How does a binder hold on to a stretch of β-sheet where aromatic rings and a methionine lie among charged side chains? Covering the nonpolar groups frees them from water, but any polar group buried along the way needs a new partner. That is the problem posed by our target, a 3-hydroxyacyl-[acyl-carrier-protein] dehydratase from Paenibacillaceae.

Target sequence: MEIPVTSVLPHRYPFLLIDRVTEVEPGVWARGYKNVSINEWFFQGHFPDEPIMPGVFIAEAMGQLGAFAIHKPDQAPSVGMIASMKEIKFNKPVGPGDRLDLFYEVMSHKGPFVKGNAQASVNGETVAKVAEMIVFLKGAEGK

Our binder is a nanobody, which starts as: QVQLQESGGGLVQPGGSLRLSCAASGTNLGYYLSGWYRQAPGKERELVASINSNGRTRYAESVEGRFTISRDNVKNTLYLQMNSLKPEDTAMYYCRDIPRDSWGQGTQVTVSS

Co-folded model of the target and the binder:
């Protein structure tokens, strides 16, 4: 299944961090990826002599993928904001030329709050994980 | 490296049972979403059953009530108990570590009289 990324996410350049969504079980989990280019804007400052993708942007990418795990086809897209993260680990640096594979699984959905877990990998090796990410869905209060 | 090895396939008559096993190394099946997929001749590979880190299971509609996914965290092994087998269940069955997209080699299940 091919899902246009911008049909679900409001994010745009330079803060859209998902190239493709490859697998989705709506309401349950999703997989996708970002190709990390030498030309990424954040390498200008992080770091001038050693390009390393900032860990917080890896976490943001996992959160953006989460929108596809949360989104159901019969609903309008919501703006999701990361409310909290627990047990964040960055296992290996990510740099130019890496394909950053992303995974998000919904653990519970209560009102406007979604709890999930997330993981990022390069060549099958985990580079980051979040044991618990809570996303607040703006505009979903009272639903 | 994640390595997954399926076993337990074979020939069985309609109404029969089989238990598939998937031995894992390089991953801990108790920590990650994992599942069983199948691919019949001429068809696309489909999810049959999955189990997450909390033990929550999900099943394809076509097998619900007949198949049971489980795991043994001590042996690091994923299982699929298949009961009331039908000719439609004939397929190559694969084990998968879903977050890392790692697959086993498959084990053939054939249901025929």
């Amino acid at each position: 299944m091919e899902i246009p990324v911008t049909s679900v996410l409001p994010h745009r350049y330079p803060f859209l961090l998902i190239d493709r969504v490859t697998e989705v079980e709506p309401g349950v989990w999703a997989r996708g990826y970002k190709n990390v280019s030498i030309n990424e804007w954040f390498f200008q400052g992080h770091f001038p002599d050693e390009p390393i993708m900032p860990g917080v942007f890896i976490a943001e990418a996992m959160g953006q993928l989460g929108a596809f795990a949360i989104h159901k086809p019969d609903q309008a897209p919501s703006v999701g904001m990361i409310a909290s993260m627990k047990e964040i680990k960055f296992n290996k640096p990510v740099g130019p030329g890496d394909r950053l594979d992303l995974f998000y699984e919904v653990m519970s959905h209560k009102g406007p709050f979604v709890k999930g877990n997330a993981q990022a990998s390069v060549n099958g090796e985990t580079v980051a994980k979040v044991a618990e990410m809570i996303v607040f869905l703006k505009g979903a209060e009272g639903k | 490296q994640v390595q997954l090895q399926e076993s337990g396939g074979g020939l069985v008559q309609p109404g029969g049972s089989l238990r598939l096993s998937c031995a894992a190394s390089g991953t801990n099946l108790g920590y990650y979403l994992s599942g069983w997929y199948r691919q019949a001749p001429g068809k696309e590979r489909e999810l049959v059953a999955s189990i997450n880190s909390n033990g929550r299971t999900r099943y394809a509609e076509s097998v619900e009530g007949r198949f049971t996914i489980s795991r043994d965290n001590v042996k690091n092994t994923l299982y699929l108990q298949m009961n009331s087998l039908k000719p439609e269940d004939t397929a190559m069955y694969y084990c998968r570590d879903i977050p890392r997209d790692s697959w086993g080699q498959g084990t053939q299940v054939t249901v025929s009289s």

All structures and outcomes here are computational predictions, and none has been measured. Numbering runs sequentially along each chain, with no antibody scheme. Each trial mutates the template, meaning the best design so far.

## Trial 1: position 101

Problem: In the binder's CDR3 loop, Asp101 rests against target Arg31, near the like charge of Glu23. Does changing aspartate 101 to phenylalanine strengthen binding?

Solution: No, predicted binding gets far weaker. The variant cannot be placed reliably on the target; perhaps a bulky ring suits this charged spot poorly.

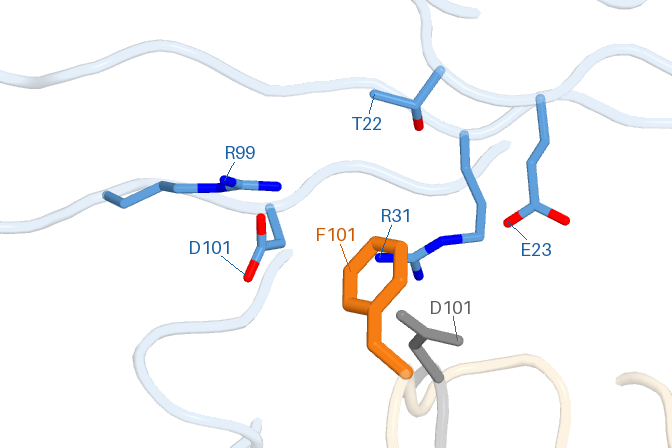
Aspartate 101 (gray) to phenylalanine (orange), overlaid on the earlier pose, with target residues including Glu23 and Arg31 in blue. The close-ups each come from a single predicted structure, whose polar contacts are dashed; the description keeps to bonds found in a majority of the models.

## Trial 2: positions 52 and 101

Problem: Asn52 in CDR2 hydrogen-bonds to target Glu105, and Asp101 touches target Arg31. Is the interaction likely to be reinforced by changing asparagine 52 to phenylalanine and aspartate 101 to glutamine?

Solution: No, it is predicted to be badly undermined, and no trustworthy complex emerges. Phenylalanine cannot replace that hydrogen bond, though either mutation could be responsible.

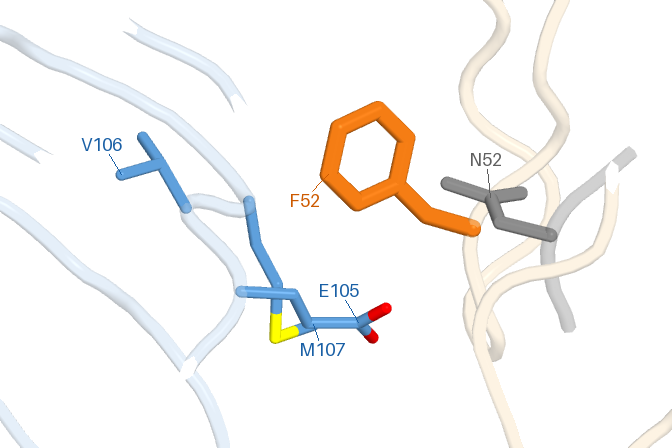
Asparagine 52 to phenylalanine, beside target Glu105, Val106 and Met107.

## Trial 3: position 31

Problem: The binder's Tyr31, in CDR1, has no lasting contact with the target. Can you tell me if changing tyrosine 31 to serine compromises binding?

Solution: It doesn't; predicted binding strengthens, and Ser31 enters the template. Serine finds no steady partner either, so direct contacts do not explain the gain.

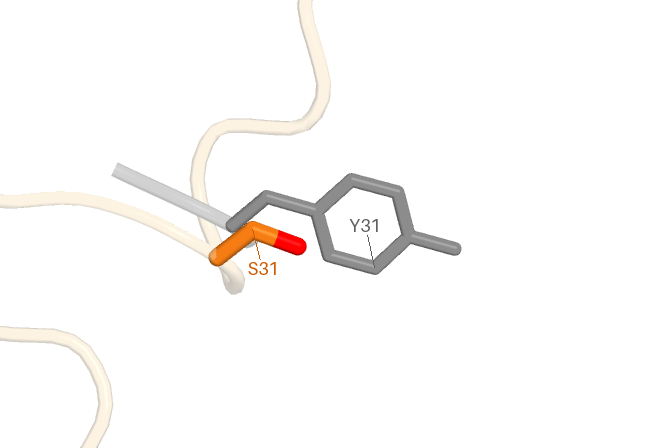
Tyrosine 31 to serine, with no target residue near enough to draw.

## Trial 4: positions 96 and 101

Problem: Arg96 in CDR3 forms a salt bridge with target Glu23 and lies near target Arg31, which now pairs with binder Asp101. Does changing arginine 96 to tyrosine and aspartate 101 to asparagine strengthen binding?

Solution: No, computed binding is far weaker, with no convincing placement. Removing both charges plausibly costs the salt bridges.

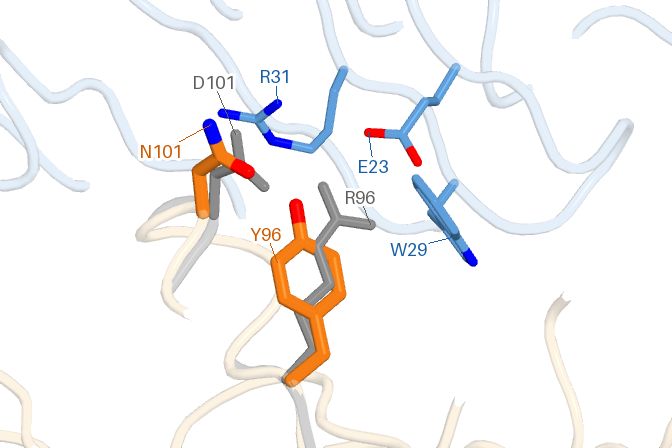
Arginine 96 to tyrosine and aspartate 101 to asparagine, overlaid on the earlier pose near target Glu23, Trp29 and Arg31.

## Trial 5: position 98

Problem: Ile98 in CDR3 lies against target Trp29 and Phe103, with a backbone hydrogen bond to Arg31. Is changing isoleucine 98 to proline likely to reinforce the interaction?

Solution: No, the prediction leaves it about as is, and the template stays. Proline retains only the Trp29 contact. Other contacts also lapse, but new ones from CDR1 to target Phe103 and Asn117 may compensate.

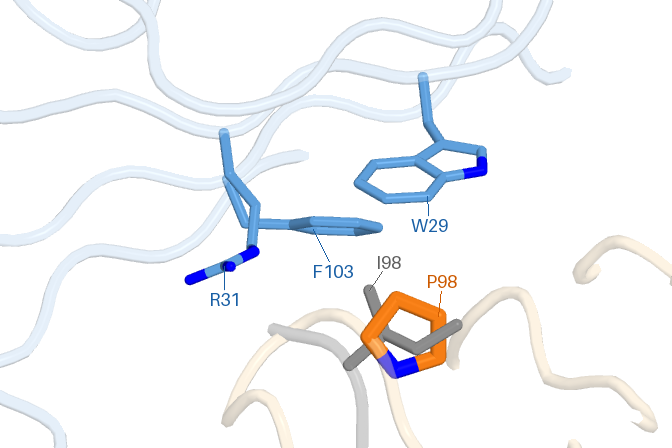
Isoleucine 98 to proline, with target Trp29, Arg31 and Phe103.

## Trial 6: positions 32 and 58

Problem: Tyr32 in CDR1 hydrogen-bonds to target Lys129, while Arg58 in CDR2 pairs with target Glu25 and touches Val28. Is binding compromised by changing tyrosine 32 to glutamate and arginine 58 to valine?

Solution: No, modelled binding is about the same, so we keep the template. Glu32 gains a salt bridge to target Lys129 and a hydrogen bond to Gln119, while Val58 loses touch. Gain and loss may cancel.

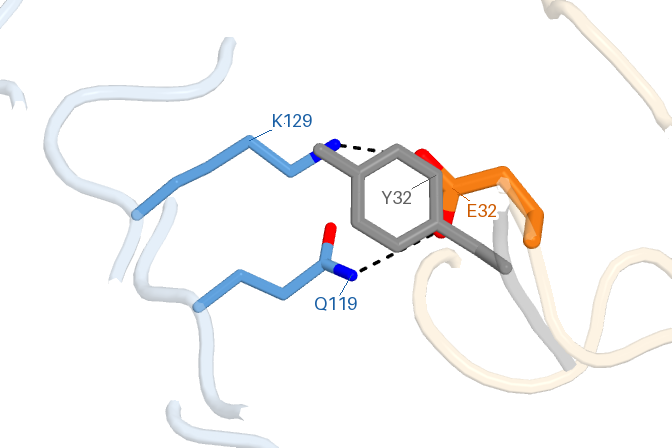
Tyrosine 32 to glutamate, with target Gln119 and Lys129.

## Trial 7: positions 33 and 100

Problem: Leu33 in CDR1 sits against target Trp29, Phe103 and Glu105; Arg100 in CDR3 only grazes the target. Does changing leucine 33 to isoleucine and arginine 100 to serine strengthen binding?

Solution: Yes, predicted binding strengthens, and both mutations are carried forward. Ile33 keeps those partners and adds a backbone hydrogen bond to Glu105, while Ser100 makes no stable contact. Binder Tyr32 shifts from target Lys129 to Phe103 and Asn117. Isoleucine's branching may seat CDR1 better, or losing a positive charge near target Arg31 may help.

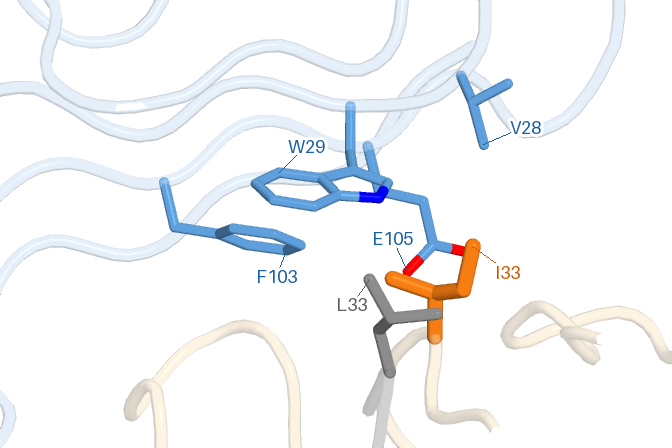
Leucine 33 to isoleucine, among target Val28, Trp29, Phe103 and Glu105.

## Trial 8: positions 33 and 52

Problem: Ile33 nestles against target Trp29, Phe103 and Glu105, while Asn52 now merely brushes target Glu105 through Met107. Is the interaction likely to be reinforced by changing isoleucine 33 to tyrosine and asparagine 52 to histidine?

Solution: No, it is computed to be severely undermined. With no dependable structure, we can only suspect that the larger rings crowd the sheet.

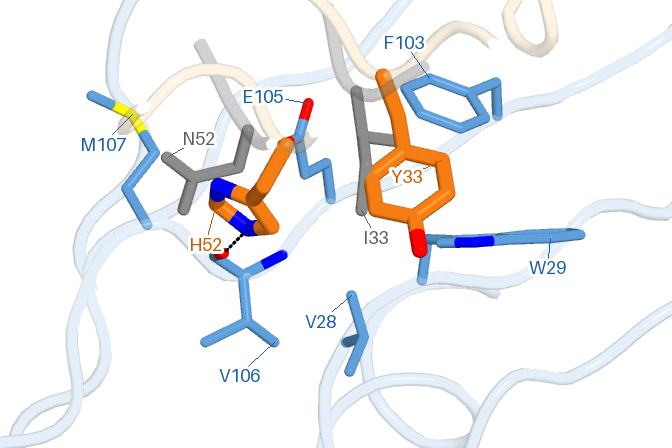
Isoleucine 33 to tyrosine and asparagine 52 to histidine, near target Trp29, Phe103, Glu105 and Met107.

## Trial 9: positions 32, 34 and 54

Problem: In CDR1, Tyr32 touches target Phe103, Asn117 and Gln119, and Ser34 has no steady partner. Asn54 in CDR2 touches target Met107 and hydrogen-bonds to its backbone. Does changing tyrosine 32 to methionine, serine 34 to asparagine and asparagine 54 to isoleucine compromise binding?

Solution: It doesn't; modelled binding improves, and all three join the template. Met32 keeps tyrosine's partners and also reaches target Glu105 and Ala118, while Asn34 stays out of contact. Ile54 leans on target Met107, whose backbone now bonds to binder Asn52. Better nonpolar packing may outweigh the loss of binder Asp101's salt bridge, although no single mutation can be credited.

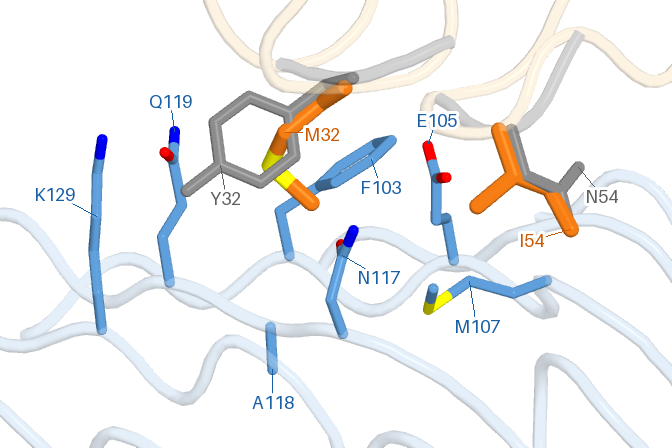
Tyrosine 32 to methionine and asparagine 54 to isoleucine, with target Phe103, Glu105, Met107 and Asn117 through Gln119.

## Trial 10: position 101

Problem: Binder Asp101 touches target Arg31, close to the negative Glu23. Does changing aspartate 101 to asparagine strengthen binding?

Solution: No, predicted binding stays about the same, and the template stands. Asn101 still touches Arg31, so the charge seems dispensable. That casts suspicion on the loss of Arg96 in trial 4, albeit in a different template.

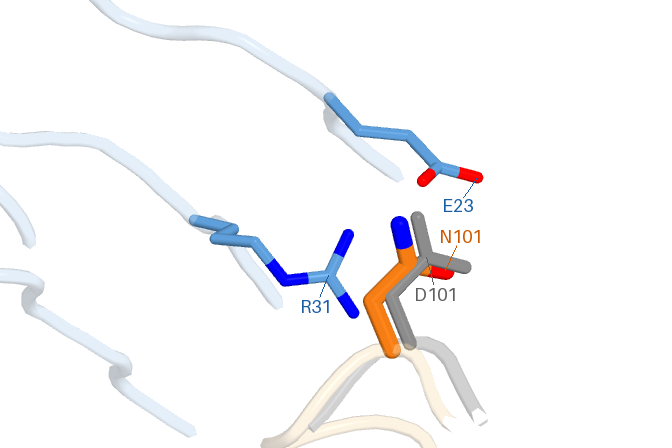
Aspartate 101 to asparagine, beside target Glu23 and Arg31.

## Trial 11: positions 33, 53 and 98

Problem: Ile33 and Ile98 both cover target Trp29 and Phe103, and Ser53 in CDR2 hydrogen-bonds to target Glu105 and Asn117. Is changing isoleucine 33 to methionine, serine 53 to alanine and isoleucine 98 to glutamate likely to reinforce the interaction?

Solution: No, it is predicted to be greatly undermined, leaving no credible arrangement. A lost hydroxyl, a charge against aromatic rings or the altered shape at 33 could each contribute.

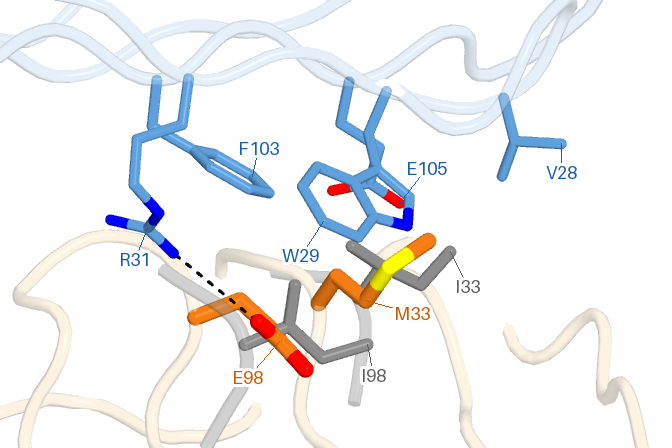
Isoleucine 33 to methionine and isoleucine 98 to glutamate, near target Trp29, Arg31, Phe103 and Glu105.

## Trial 12: positions 32, 52 and 99

Problem: Met32 spans target Phe103, Glu105 and Asn117 through Gln119. Asn52 bonds to the backbone of target Val106 and Met107, and Pro99 in CDR3 touches target Phe103. Can you tell me if changing methionine 32 to phenylalanine, asparagine 52 to threonine and proline 99 to alanine compromises binding?

Solution: Yes, computed binding is compromised. Phe32 misses Glu105 and Thr52 loses the backbone bonds, although Ala99 keeps Phe103 and adds a backbone bond to target Arg31. The losses plausibly dominate.

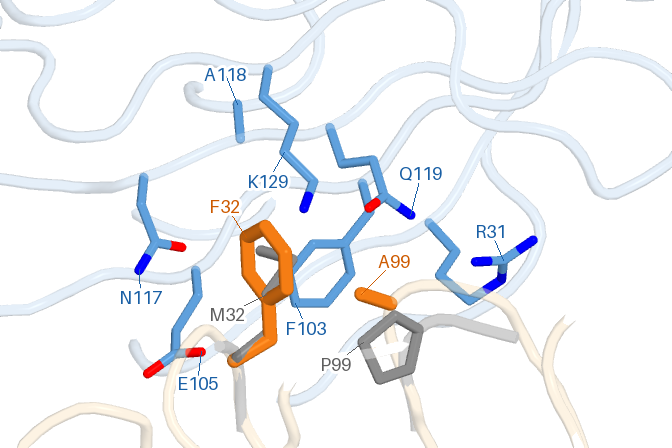
Methionine 32 to phenylalanine and proline 99 to alanine, with target Arg31, Phe103, Glu105 and Gln119.

## Trial 13: positions 32 and 54

Problem: Met32 lies across the target patch around Phe103 and Ala118, and Ile54 touches target Met107. Does changing methionine 32 to tyrosine and isoleucine 54 to asparagine strengthen binding?

Solution: No, predicted binding gets weaker. Asn54 still touches Met107, but Tyr32 misses target Glu105 and Ala118, and binder Ile98 loses target Arg31 and Phe103. Since Asn34 remains, the gain in trial 9 probably depends on Met32, Ile54 or both.

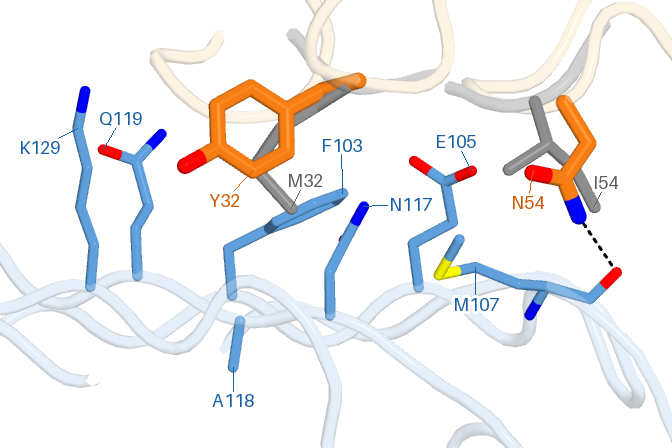
Methionine 32 to tyrosine and isoleucine 54 to asparagine, with target Phe103, Glu105, Met107 and Ala118.

## Trial 14: positions 53, 98 and 99

Problem: Ser53 bonds to target Glu105 and Asn117, Ile98 meets target Trp29 and Phe103, and Pro99 shares Phe103. Is the interaction likely to be reinforced by changing serine 53 to asparagine, isoleucine 98 to glutamine and proline 99 to methionine?

Solution: No, the modelled interaction is far poorer and its geometry uncertain. CDR3 may lose nonpolar packing and rigidity, or asparagine may not fit serine's space.

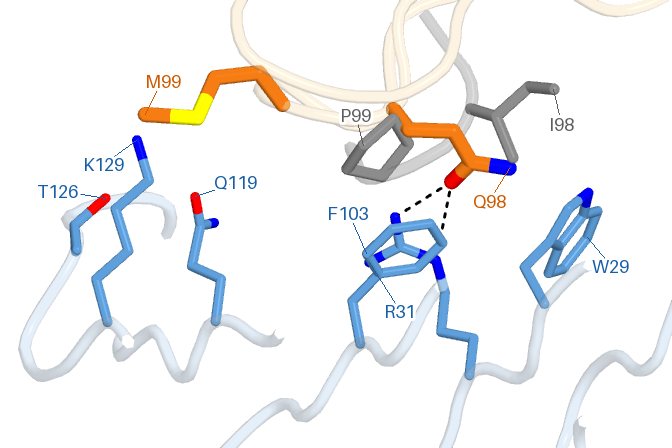
Isoleucine 98 to glutamine and proline 99 to methionine, near target Trp29, Arg31, Phe103 and Gln119.

## Trial 15: position 33

Problem: Ile33 contacts target Trp29, Phe103 and Glu105. Does changing isoleucine 33 to threonine compromise binding?

Solution: Yes, binding is predicted to suffer. Threonine keeps Trp29 and the backbone bond to Glu105, and even adds a hydrogen bond to that glutamate, but loses Phe103. Covering the ring appears to be worth more than the polar contact.

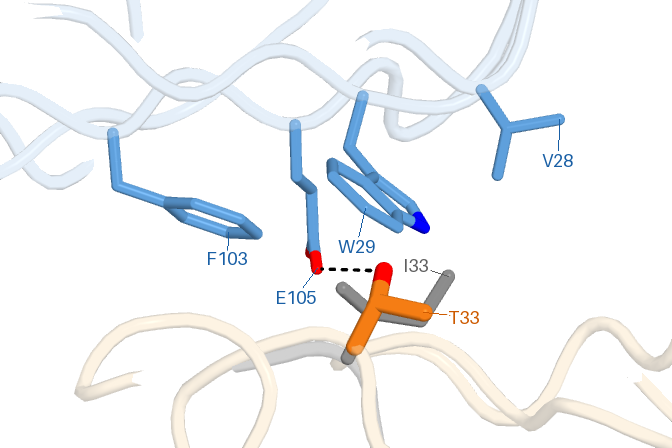
Isoleucine 33 to threonine, among target Val28, Trp29, Phe103 and Glu105.

## Trial 16: position 52

Problem: Asn52 hydrogen-bonds to the target backbone at Val106 and Met107. Does changing asparagine 52 to threonine, by itself, strengthen binding?

Solution: No, computed binding gets weaker. Thr52 only skims target Val28 and Glu105, probably because its hydroxyl cannot reach as far as the amide. This mutation could therefore account for the decline in trial 12.

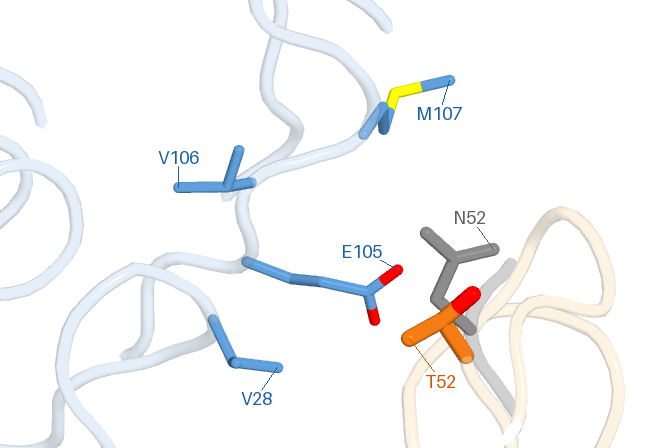
Asparagine 52 to threonine, with target Val28, Glu105, Val106 and Met107.

## Trial 17: positions 33 and 54

Problem: Ile33 fits against target Trp29, Phe103 and Glu105, and Ile54 against target Met107. Is changing isoleucine 33 to tryptophan and isoleucine 54 to tyrosine likely to reinforce the interaction?

Solution: No, it is predicted to be heavily undermined, with no reliable fit. As in trial 8, a ring at 33 may be too large, though neither trial isolates it.

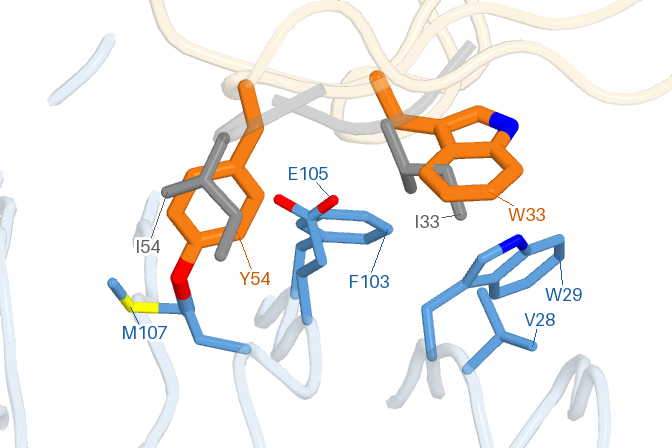
Isoleucine 33 to tryptophan and isoleucine 54 to tyrosine, near target Trp29, Phe103, Glu105 and Met107.

## Trial 18: positions 52, 53 and 101

Problem: Asn52 bonds to the target backbone, Ser53 bonds to target Glu105 and Asn117, and Asp101 touches target Arg31. Is binding compromised by changing asparagine 52 to arginine, serine 53 to lysine and aspartate 101 to leucine?

Solution: Yes, modelled binding is severely compromised, and no clear complex results. Long cationic chains probably cannot reproduce the close hydrogen bonds of CDR2, even beside a glutamate, and leucine may suit its charged surroundings poorly.

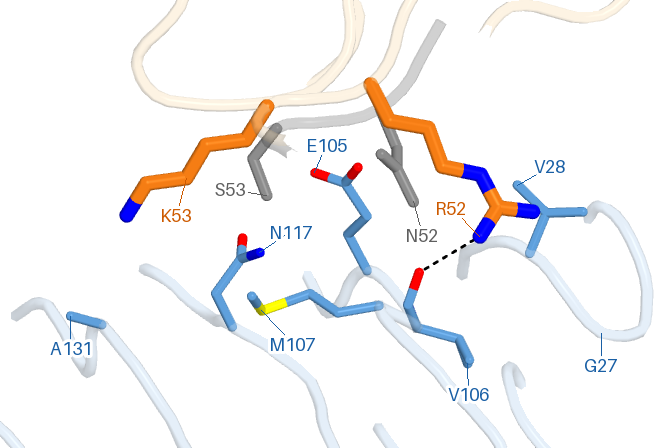
Asparagine 52 to arginine and serine 53 to lysine, near target Glu105, Val106, Met107 and Asn117.

## What this target wants

The best design is the template from trial 9, which is predicted to bind far better than the start and has a confidently modelled interface. It carries the new residues Ser31, Met32, Ile33, Asn34, Ile54 and Ser100.

Final sequence: QVQLQESGGGLVQPGGSLRLSCAASGTNLGSMINGWYRQAPGKERELVASINSIGRTRYAESVEGRFTISRDNVKNTLYLQMNSLKPEDTAMYYCRDIPSDSWGQGTQVTVSS

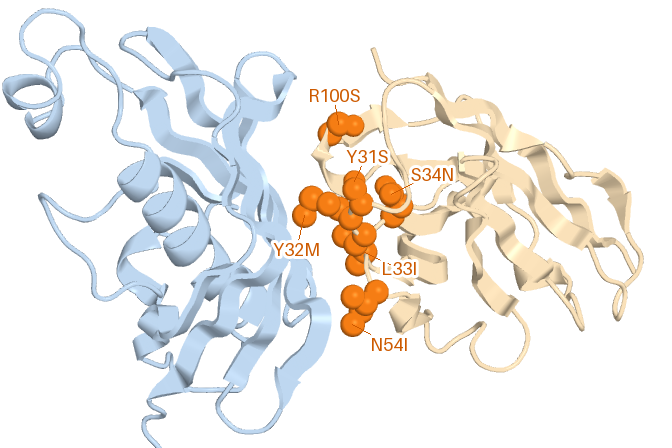
The whole final complex, with the target pale blue, the binder pale orange and side chains that differ from the start as orange spheres.

The predictions favor medium-sized nonpolar side chains over the target's hydrophobic surface. Binder Ile33 and Ile98 cover target Trp29 and Phe103, Pro99 adjoins Phe103, flexible Met32 stretches from that ring toward target Ala118, and Ile54 meets target Met107.

Beside this packing, they favor compact polar groups: an amide at binder position 52 for the target backbone at Val106 and Met107, and a hydroxyl at 53 for target Glu105 and Asn117. Arg96 seems worth keeping opposite target Glu23, and serine is preferred to tyrosine at binder position 31. There is some latitude, since proline at 98 and asparagine at 101 are each tolerated.

The predictions disfavor threonine at 33 or 52 and phenylalanine at 101. Less certainly, because these mutations come in combinations, they also argue against aromatic rings at 33, bulky residues at 52 or 53, and polar or charged side chains at 98.